# Antibody side chains against a Tsi6 domain-containing protein

Our target is a Tsi6 domain-containing protein from Gammaproteobacteria: MDAKIAVELVCASLLGEHSIPVKIRTRDRVTEEEVNELFLAIDFLIRHYREQDAVPKNLALAFVDIYAGFSVAEGFYSEDEIKRYEAIGITLQEKAYDLFEGV

Our starting antibody Fv, numbered sequentially along each chain, is: VH: QVQLVQSGAEVKKPGASVKVSCKASGYDFTVAAYNWMRQAPGQGLEWMGWIIPKVSKTKYADKFQGRVTFTLDTSISTAYMELSRLRSDDTAVYYCARHPNMEMYLTYWGQGTLVTVSS VL: DVVMTQSPLSLPVTLGQPASISCRSSQSLVDSDGNNQLHWYLQKPGQSPQLLIYKGSNRYSGVPDRFSGSGSGTDFTLKISRVEAEDVGVYYCMQTLNFHLTFGQGTKLEIK

Here is the predicted structure of the unmutated complex.
Amino acid sequence: MDAKIAVELVCASLLGEHSIPVKIRTRDRVTEEEVNELFLAIDFLIRHYREQDAVPKNLALAFVDIYAGFSVAEGFYSEDEIKRYEAIGITLQEKAYDLFEGV
Amino acid sequence: QVQLVQSGAEVKKPGASVKVSCKASGYDFTVAAYNWMRQAPGQGLEWMGWIIPKVSKTKYADKFQGRVTFTLDTSISTAYMELSRLRSDDTAVYYCARHPNMEMYLTYWGQGTLVTVSS
Amino acid sequence: DVVMTQSPLSLPVTLGQPASISCRSSQSLVDSDGNNQLHWYLQKPGQSPQLLIYKGSNRYSGVPDRFSGSGSGTDFTLKISRVEAEDVGVYYCMQTLNFHLTFGQGTKLEIK
């Protein structure tokens, strides 16, 4: 994994017109492969930035609206799908703490 | 089953362009880097570059910079490689390949597309 | 740019005997996670290349146990413990450090 590509992948996955939050709102398919790749990229960046005191601002911006992005309206999806998207959001928040944790 | 199916063989004249397609199936099209390679008759493998659908980024090997273009049609899960200003030494089998995630080692290969440039 | 050098370029082998192919890079292939970004491929006559070994020493699914990869940094070796007729073809090492790909020249394995 390349750090620049990993940042771009996290930003593309969480921000912008083809992001997972937009797919959730537009009823587009969110695959397990897409979610797993996002988690792997974040885990790489957690290791990459562990001994550094700063992160790129665009990377930080990607995590600002996780709660809103992964909360879905009742009746739009099945109960199992709502729980799935909420679980992804919880996992992203946990990884954000690991990524931004100070020294 | 992950599959990459390429377009058929082509015969071109010097100075023309060729566009080779690579249709992906069996997994998320956007979760990969699509790499392009070529192999001239009796020669080794040569990397031409990659395209990453998820981030809309390309990288071209220096040798091909300015003559090769990678494009995508996500609606039909297809990657394209176009090589312009063809010469006789561009005669080769062209391959697309990927891995199931963003790793760059090439697990799945297309069947290859023979491009013949006749002088 | 990373230069990949294979040796030998031609490898005639008696059936049932071991074979060894060397790959050397002009710079270390260890990434920031400590993984060797060096991989091995076999191209059988008339076929697309197939993955044998990834990240230095990991055997890909379905690859026979007689294939093994070793080495680290700049020097890597592919070993075949007992060569079989189906092992004929051209072997390539390939590096992937920093999302840049470079193939070695290839080693043609033939049965004597």

Every structure and every shift in binding here is a computational prediction, unconfirmed by measurement.

## Around the target's N-terminal end

We begin with H:Met102→Tyr, which is predicted to destabilize the complex severely. (H: and L: mark the antibody's heavy and light chains; residues without a prefix belong to the target.) In CDR-H3, the methionine rests against Met1, Leu9 and Glu37, and its backbone hydrogen-bonds to Glu37. With tyrosine, no reliable pose emerges, perhaps because this spot needs a flexible, nonpolar side chain.

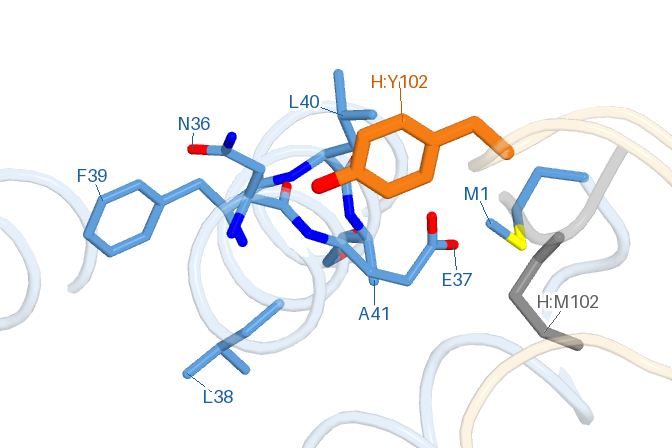
H:Met102→Tyr is overlaid on the earlier pose near Met1 and Glu37, with the old side chain gray, the new one orange and target residues blue. Dashes in these pictures mark polar contacts in a single prediction; the text goes by what most predictions agree on, which may be fewer bonds.

H:Lys57→Arg, in CDR-H2, is also predicted to be strongly destabilizing. The lysine only grazes Glu8, and arginine keeps its charge, yet the mutant cannot be placed with confidence. The contacts don't explain this.

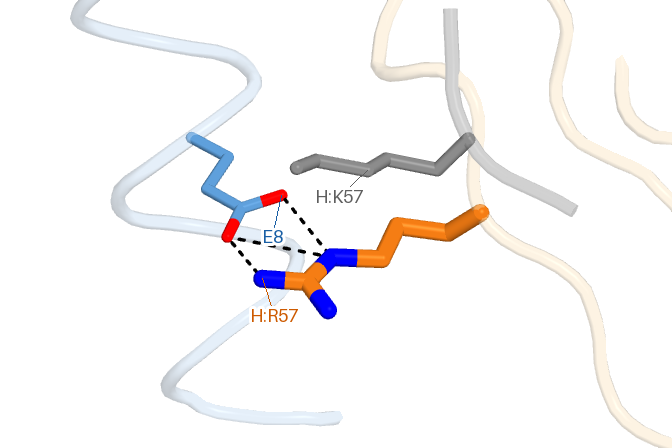
H:Lys57→Arg appears beside Glu8.

In CDR-L3, L:Phe99→Ile brings a large predicted loss of stability. The ring lies against Met1, Asp2 and Ile5. The mutant's pose is uncertain, but we can infer that a smaller, branched side chain may not cover that patch.

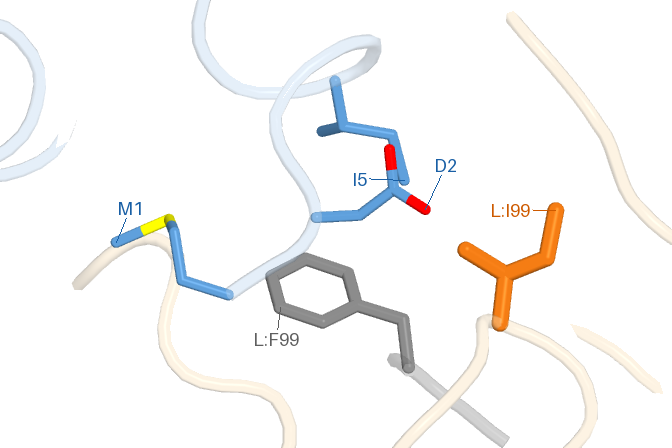
L:Phe99→Ile is shown with Met1, Asp2 and Ile5.

## The Glu34 and Leu9 patches

Now take a pair, H:Asp28→Leu/H:Lys54→Gly, predicted to destabilize the complex greatly. H:Asp28 hydrogen-bonds to Thr31, while H:Lys54 touches Leu9 and Ser13 and forms a salt bridge with Glu34. Both polar groups go, and no dependable pose remains. We cannot divide the blame between them.

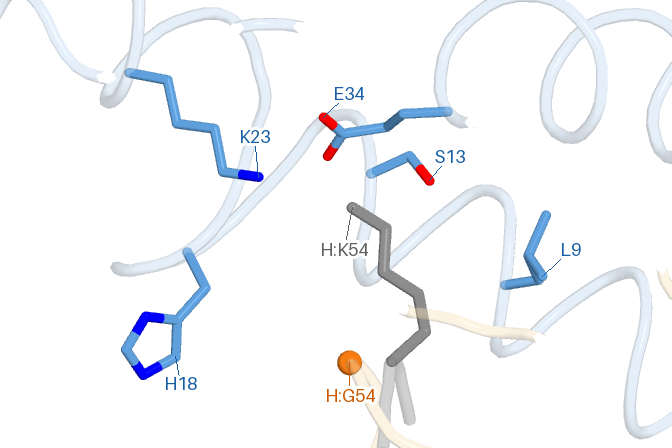
H:Lys54→Gly is overlaid on the earlier pose near Leu9, Ser13 and Glu34.

H:Lys54→Leu alone leaves predicted stability essentially unchanged. Leucine meets Ala12, giving up the salt bridge but also removing a positive charge near Lys23. Elsewhere, H:Asp28 trades Thr31 for a salt bridge with Lys23, and H:Arg98 pairs with Glu33. These exchanges plausibly cancel, and the start remains our running best.

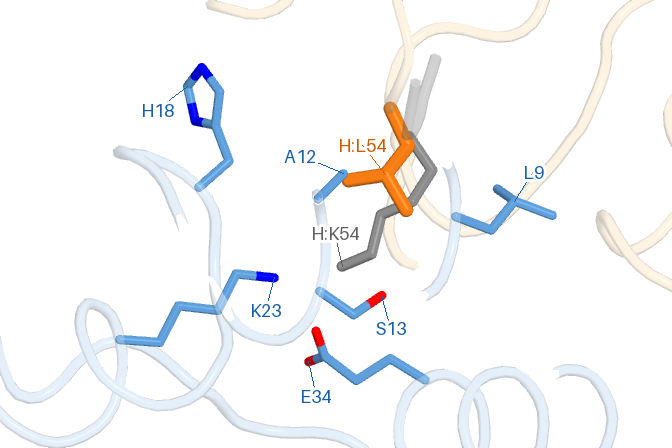
H:Lys54→Leu sits among Ala12, Lys23 and Glu34.

Next door, H:Val55→Phe is predicted to destabilize the complex sharply. Valine nestles against Glu8 and Leu9 on a target helix. Phenylalanine yields no trustworthy pose, suggesting that a ring is too bulky here.

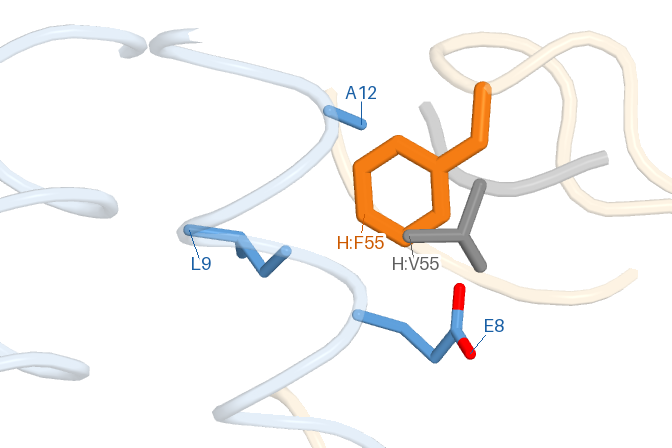
H:Val55→Phe faces Glu8, Leu9 and Ala12.

With H:Lys57→Ser, the prediction is again a large destabilization. The lysine has only its glancing contact with Glu8 to lose, and the mutant's placement is unresolved, so the cause is unclear.

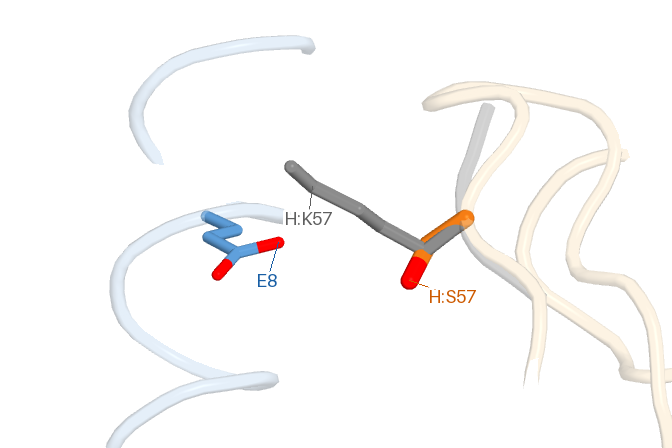
H:Lys57→Ser is laid onto the earlier pose beside Glu8.

H:Trp50→Ile/H:Val55→Ile is predicted to stabilize the complex greatly. H:Trp50 only brushes Ile5, and its replacement makes no lasting target contact. H:Ile55 keeps Glu8 and Leu9 and, with one more carbon than valine, also reaches Ile5. Meanwhile, H:Lys57 gains contact with Ile5, and H:Asp28 with Glu33. Better nonpolar coverage of the helix is a reasonable explanation, although neither substitution is tested alone. We carry both forward in the new running best.

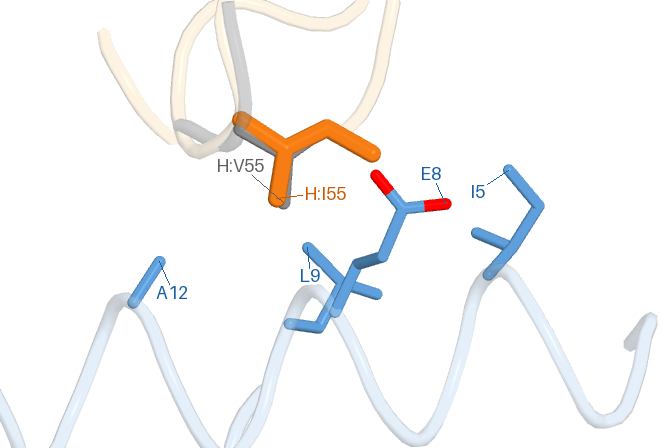
H:Val55→Ile is shown against Ile5, Glu8 and Leu9.

## Across the heavy-chain loops and out to Arg47

Against that design, H:Ile52→Leu/L:Asp33→Glu is predicted to be highly destabilizing. L:Asp33 forms a salt bridge with Arg47, and the mutant has no credible pose. Both substitutions preserve chemical character, so side-chain length or branching may matter, though we cannot say at which position.

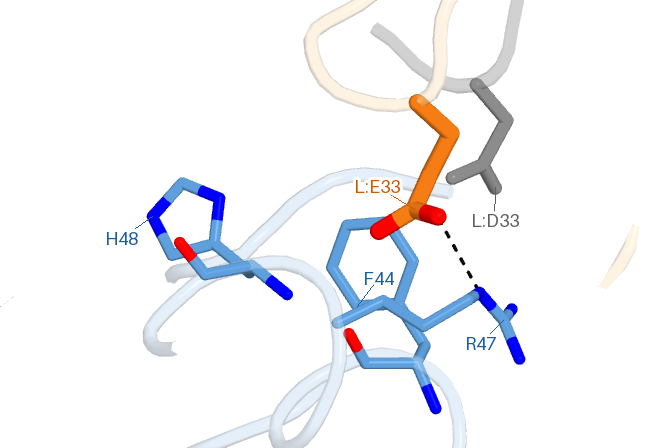
L:Asp33→Glu appears with Phe44, Arg47 and His48.

H:Lys54→Trp/H:Met102→Ser also causes a steep fall in predicted stability. In the running best, the lysine touches Leu9 and pairs with Glu34, while the methionine meets Met1 and Glu37. The mutant's binding mode is undetermined. Added bulk at one site, lost packing at the other, or both could be responsible.

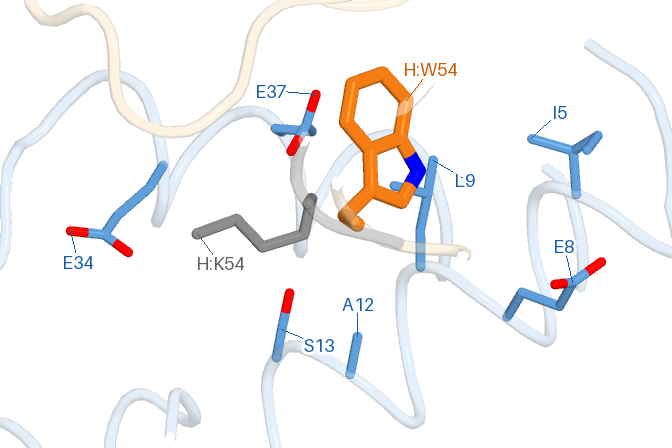
H:Lys54→Trp is overlaid on the earlier pose near Leu9, Ala12 and Glu34.

Consider H:Val31→Thr/H:Ile55→Val, which is predicted to destabilize the complex severely. H:Val31 lies against Glu33, Glu34 and Glu37, and threonine swaps one of its methyl groups for a hydroxyl. The other substitution shortens the side chain that reaches Ile5. Either could impair packing, but we have no reliable pose to inspect.

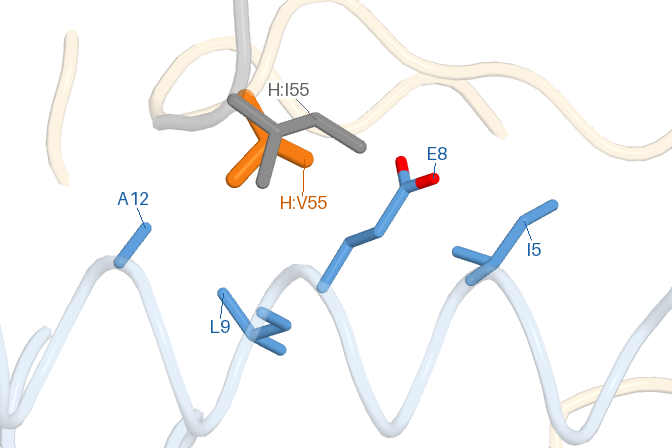
H:Ile55→Val is drawn beside Ile5, Glu8 and Leu9.

H:Lys57→Phe is predicted to destabilize the complex, though less drastically. By now the lysine leans on Ile5 and forms a salt bridge with Glu8. Phenylalanine touches Glu8 but cannot pair with its charge. The pose shifts: H:Lys54 pairs with Glu37 and H:Met102 gains Asp2 and Ile5, while H:Asp28 loses Thr31 and Glu33. Apparently the gains do not repay the losses.

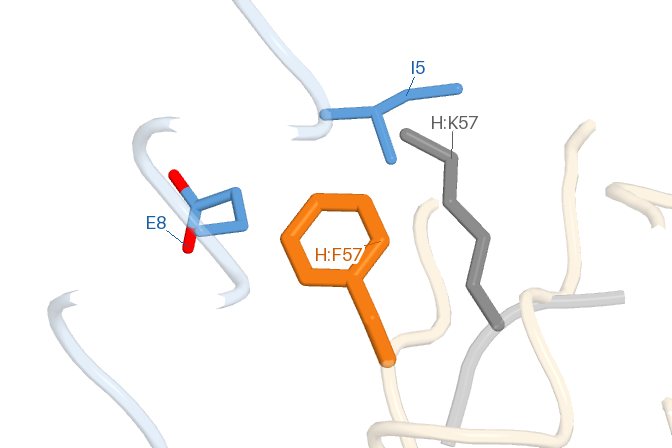
H:Lys57→Phe is shown with Ile5 and Glu8.

## CDR-H1 and the acidic patch

For H:Val31→Lys, the prediction is a major destabilization. Valine's neighbors are Glu33, Glu34 and Glu37, so you might expect a positive charge to help. Yet the mutant finds no convincing pose. Compact shape may count for more here than complementary charge.

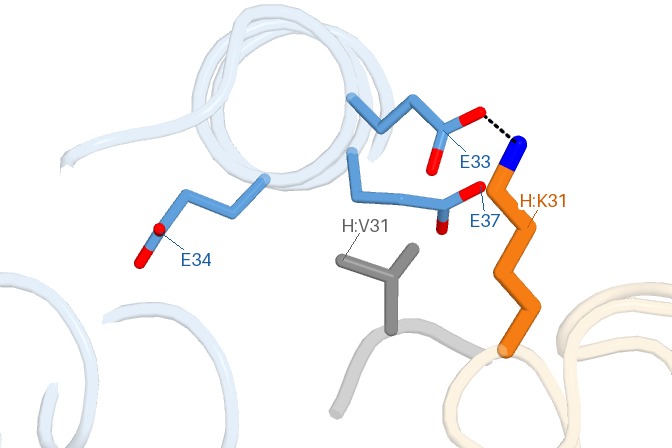
H:Val31→Lys faces Glu33, Glu34 and Glu37.

H:Asp28→His is likewise predicted to destabilize the complex strongly. Aspartate sits near the like charges of Glu33 and Glu34, but it also hydrogen-bonds to Thr31. Histidine leaves the pose uncertain, which suggests that the small side chain's fit and hydrogen bond outweigh any repulsion.

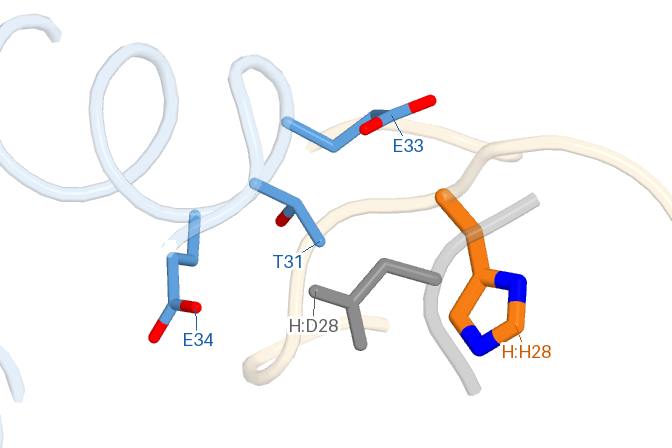
H:Asp28→His is laid onto the earlier pose near Thr31, Glu33 and Glu34.

## CDR-L1 and CDR-H3

On the light chain, L:Ser32→Glu is predicted to stabilize the complex. Serine scarcely reaches Phe44, whereas glutamate lies against it and hydrogen-bonds to His48. The extra length probably allows both contacts. This substitution joins the running best.

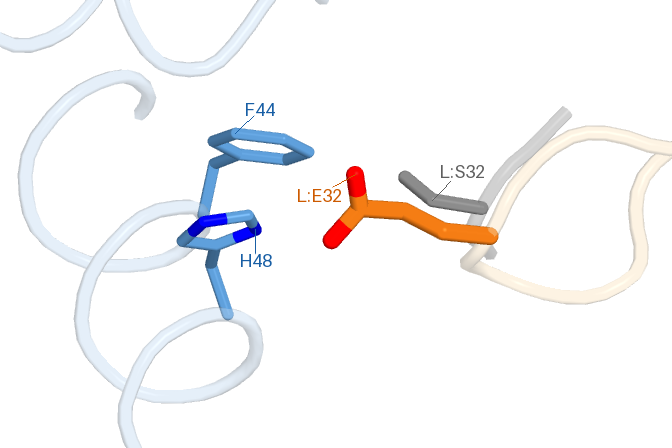
L:Ser32→Glu appears beside Phe44 and His48.

H:Met102→Asn brings a large predicted destabilization. Methionine rests on Met1 and Glu37, and the shorter, polar asparagine gives no dependable pose. As with tyrosine, the result points toward a need for flexible, nonpolar reach.

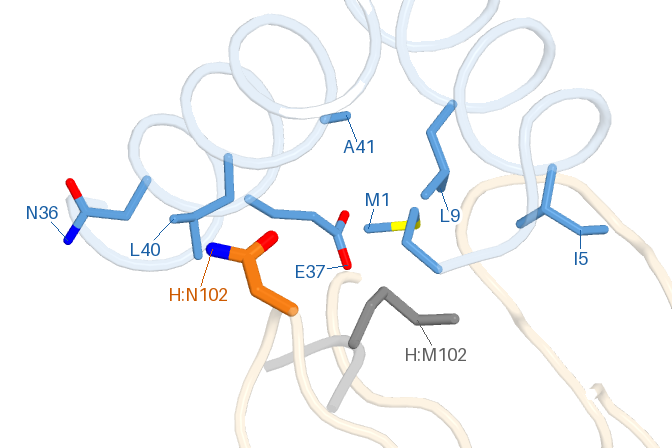
H:Met102→Asn is overlaid on the earlier pose near Met1, Leu9 and Glu37.

One residue over, H:Asn101→Ile is predicted to stabilize the complex. Asparagine merely skims Leu40, while isoleucine presses against Leu9 and hydrogen-bonds to Glu37 through its backbone. H:Met102 gains Leu40 and its own backbone bond to Glu37, and H:Lys54 bonds to the backbone of His18. In exchange, H:Ala32 loses its backbone bond to Glu37, H:Ile52 leaves Ile5, and H:Lys54 leaves Leu9. A hydrophobic partner for Leu9 plausibly helps seat the loop, and we keep it.

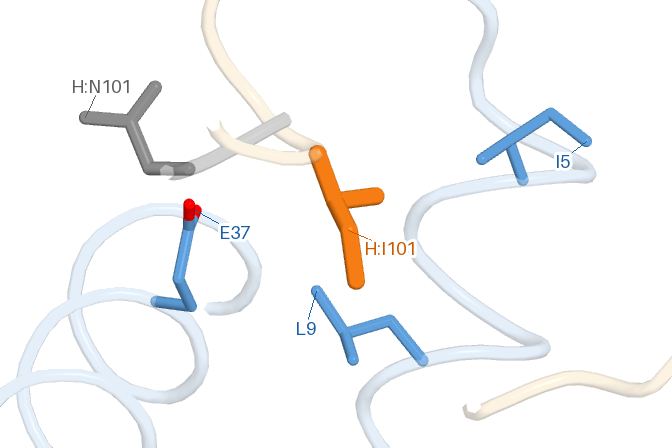
H:Asn101→Ile is shown with Ile5, Leu9 and Glu37, the old binder laid onto the new pose.

## The whole interface

The best design overall carries H:Trp50→Ile/H:Val55→Ile/H:Asn101→Ile/L:Ser32→Glu. Its interface is confidently modelled, and its complex is predicted to be far more stable than the starting one.

Its sequence is: VH: QVQLVQSGAEVKKPGASVKVSCKASGYDFTVAAYNWMRQAPGQGLEWMGIIIPKISKTKYADKFQGRVTFTLDTSISTAYMELSRLRSDDTAVYYCARHPIMEMYLTYWGQGTLVTVSS VL: DVVMTQSPLSLPVTLGQPASISCRSSQSLVDEDGNNQLHWYLQKPGQSPQLLIYKGSNRYSGVPDRFSGSGSGTDFTLKISRVEAEDVGVYYCMQTLNFHLTFGQGTKLEIK

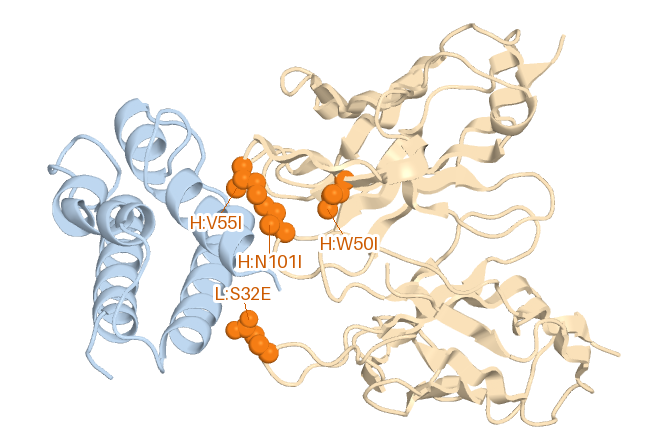
The whole complex shows the target in pale blue and the binder in pale orange, with side chains that differ from the start as orange spheres.

So what does this target want? Around Ile5 and Leu9, the predictions favor fitted hydrophobic side chains: H:Ile101, L:Phe99, and H:Ile55 accompanied by H:Ile50. They favor flexible H:Met102 in the middle, spanning Met1, Leu9 and the helix from Glu37 to Phe44, and compact H:Val31 against the acidic patch.

Around that core, they favor polar partners: H:Asp28 for Thr31, L:Glu32 for His48, L:Asp33 for Arg47, and H:Lys57 beside Ile5 and Glu8. H:Lys54 pairs with Glu34, although leucine does about as well in the starting design.

The predictions argue against an aromatic ring at H:55, tyrosine or a short polar residue at H:102, trading the ring at L:99 for isoleucine, and replacing H:Asp28 or H:Lys57. They also discourage lysine at H:31, however acidic its surroundings look.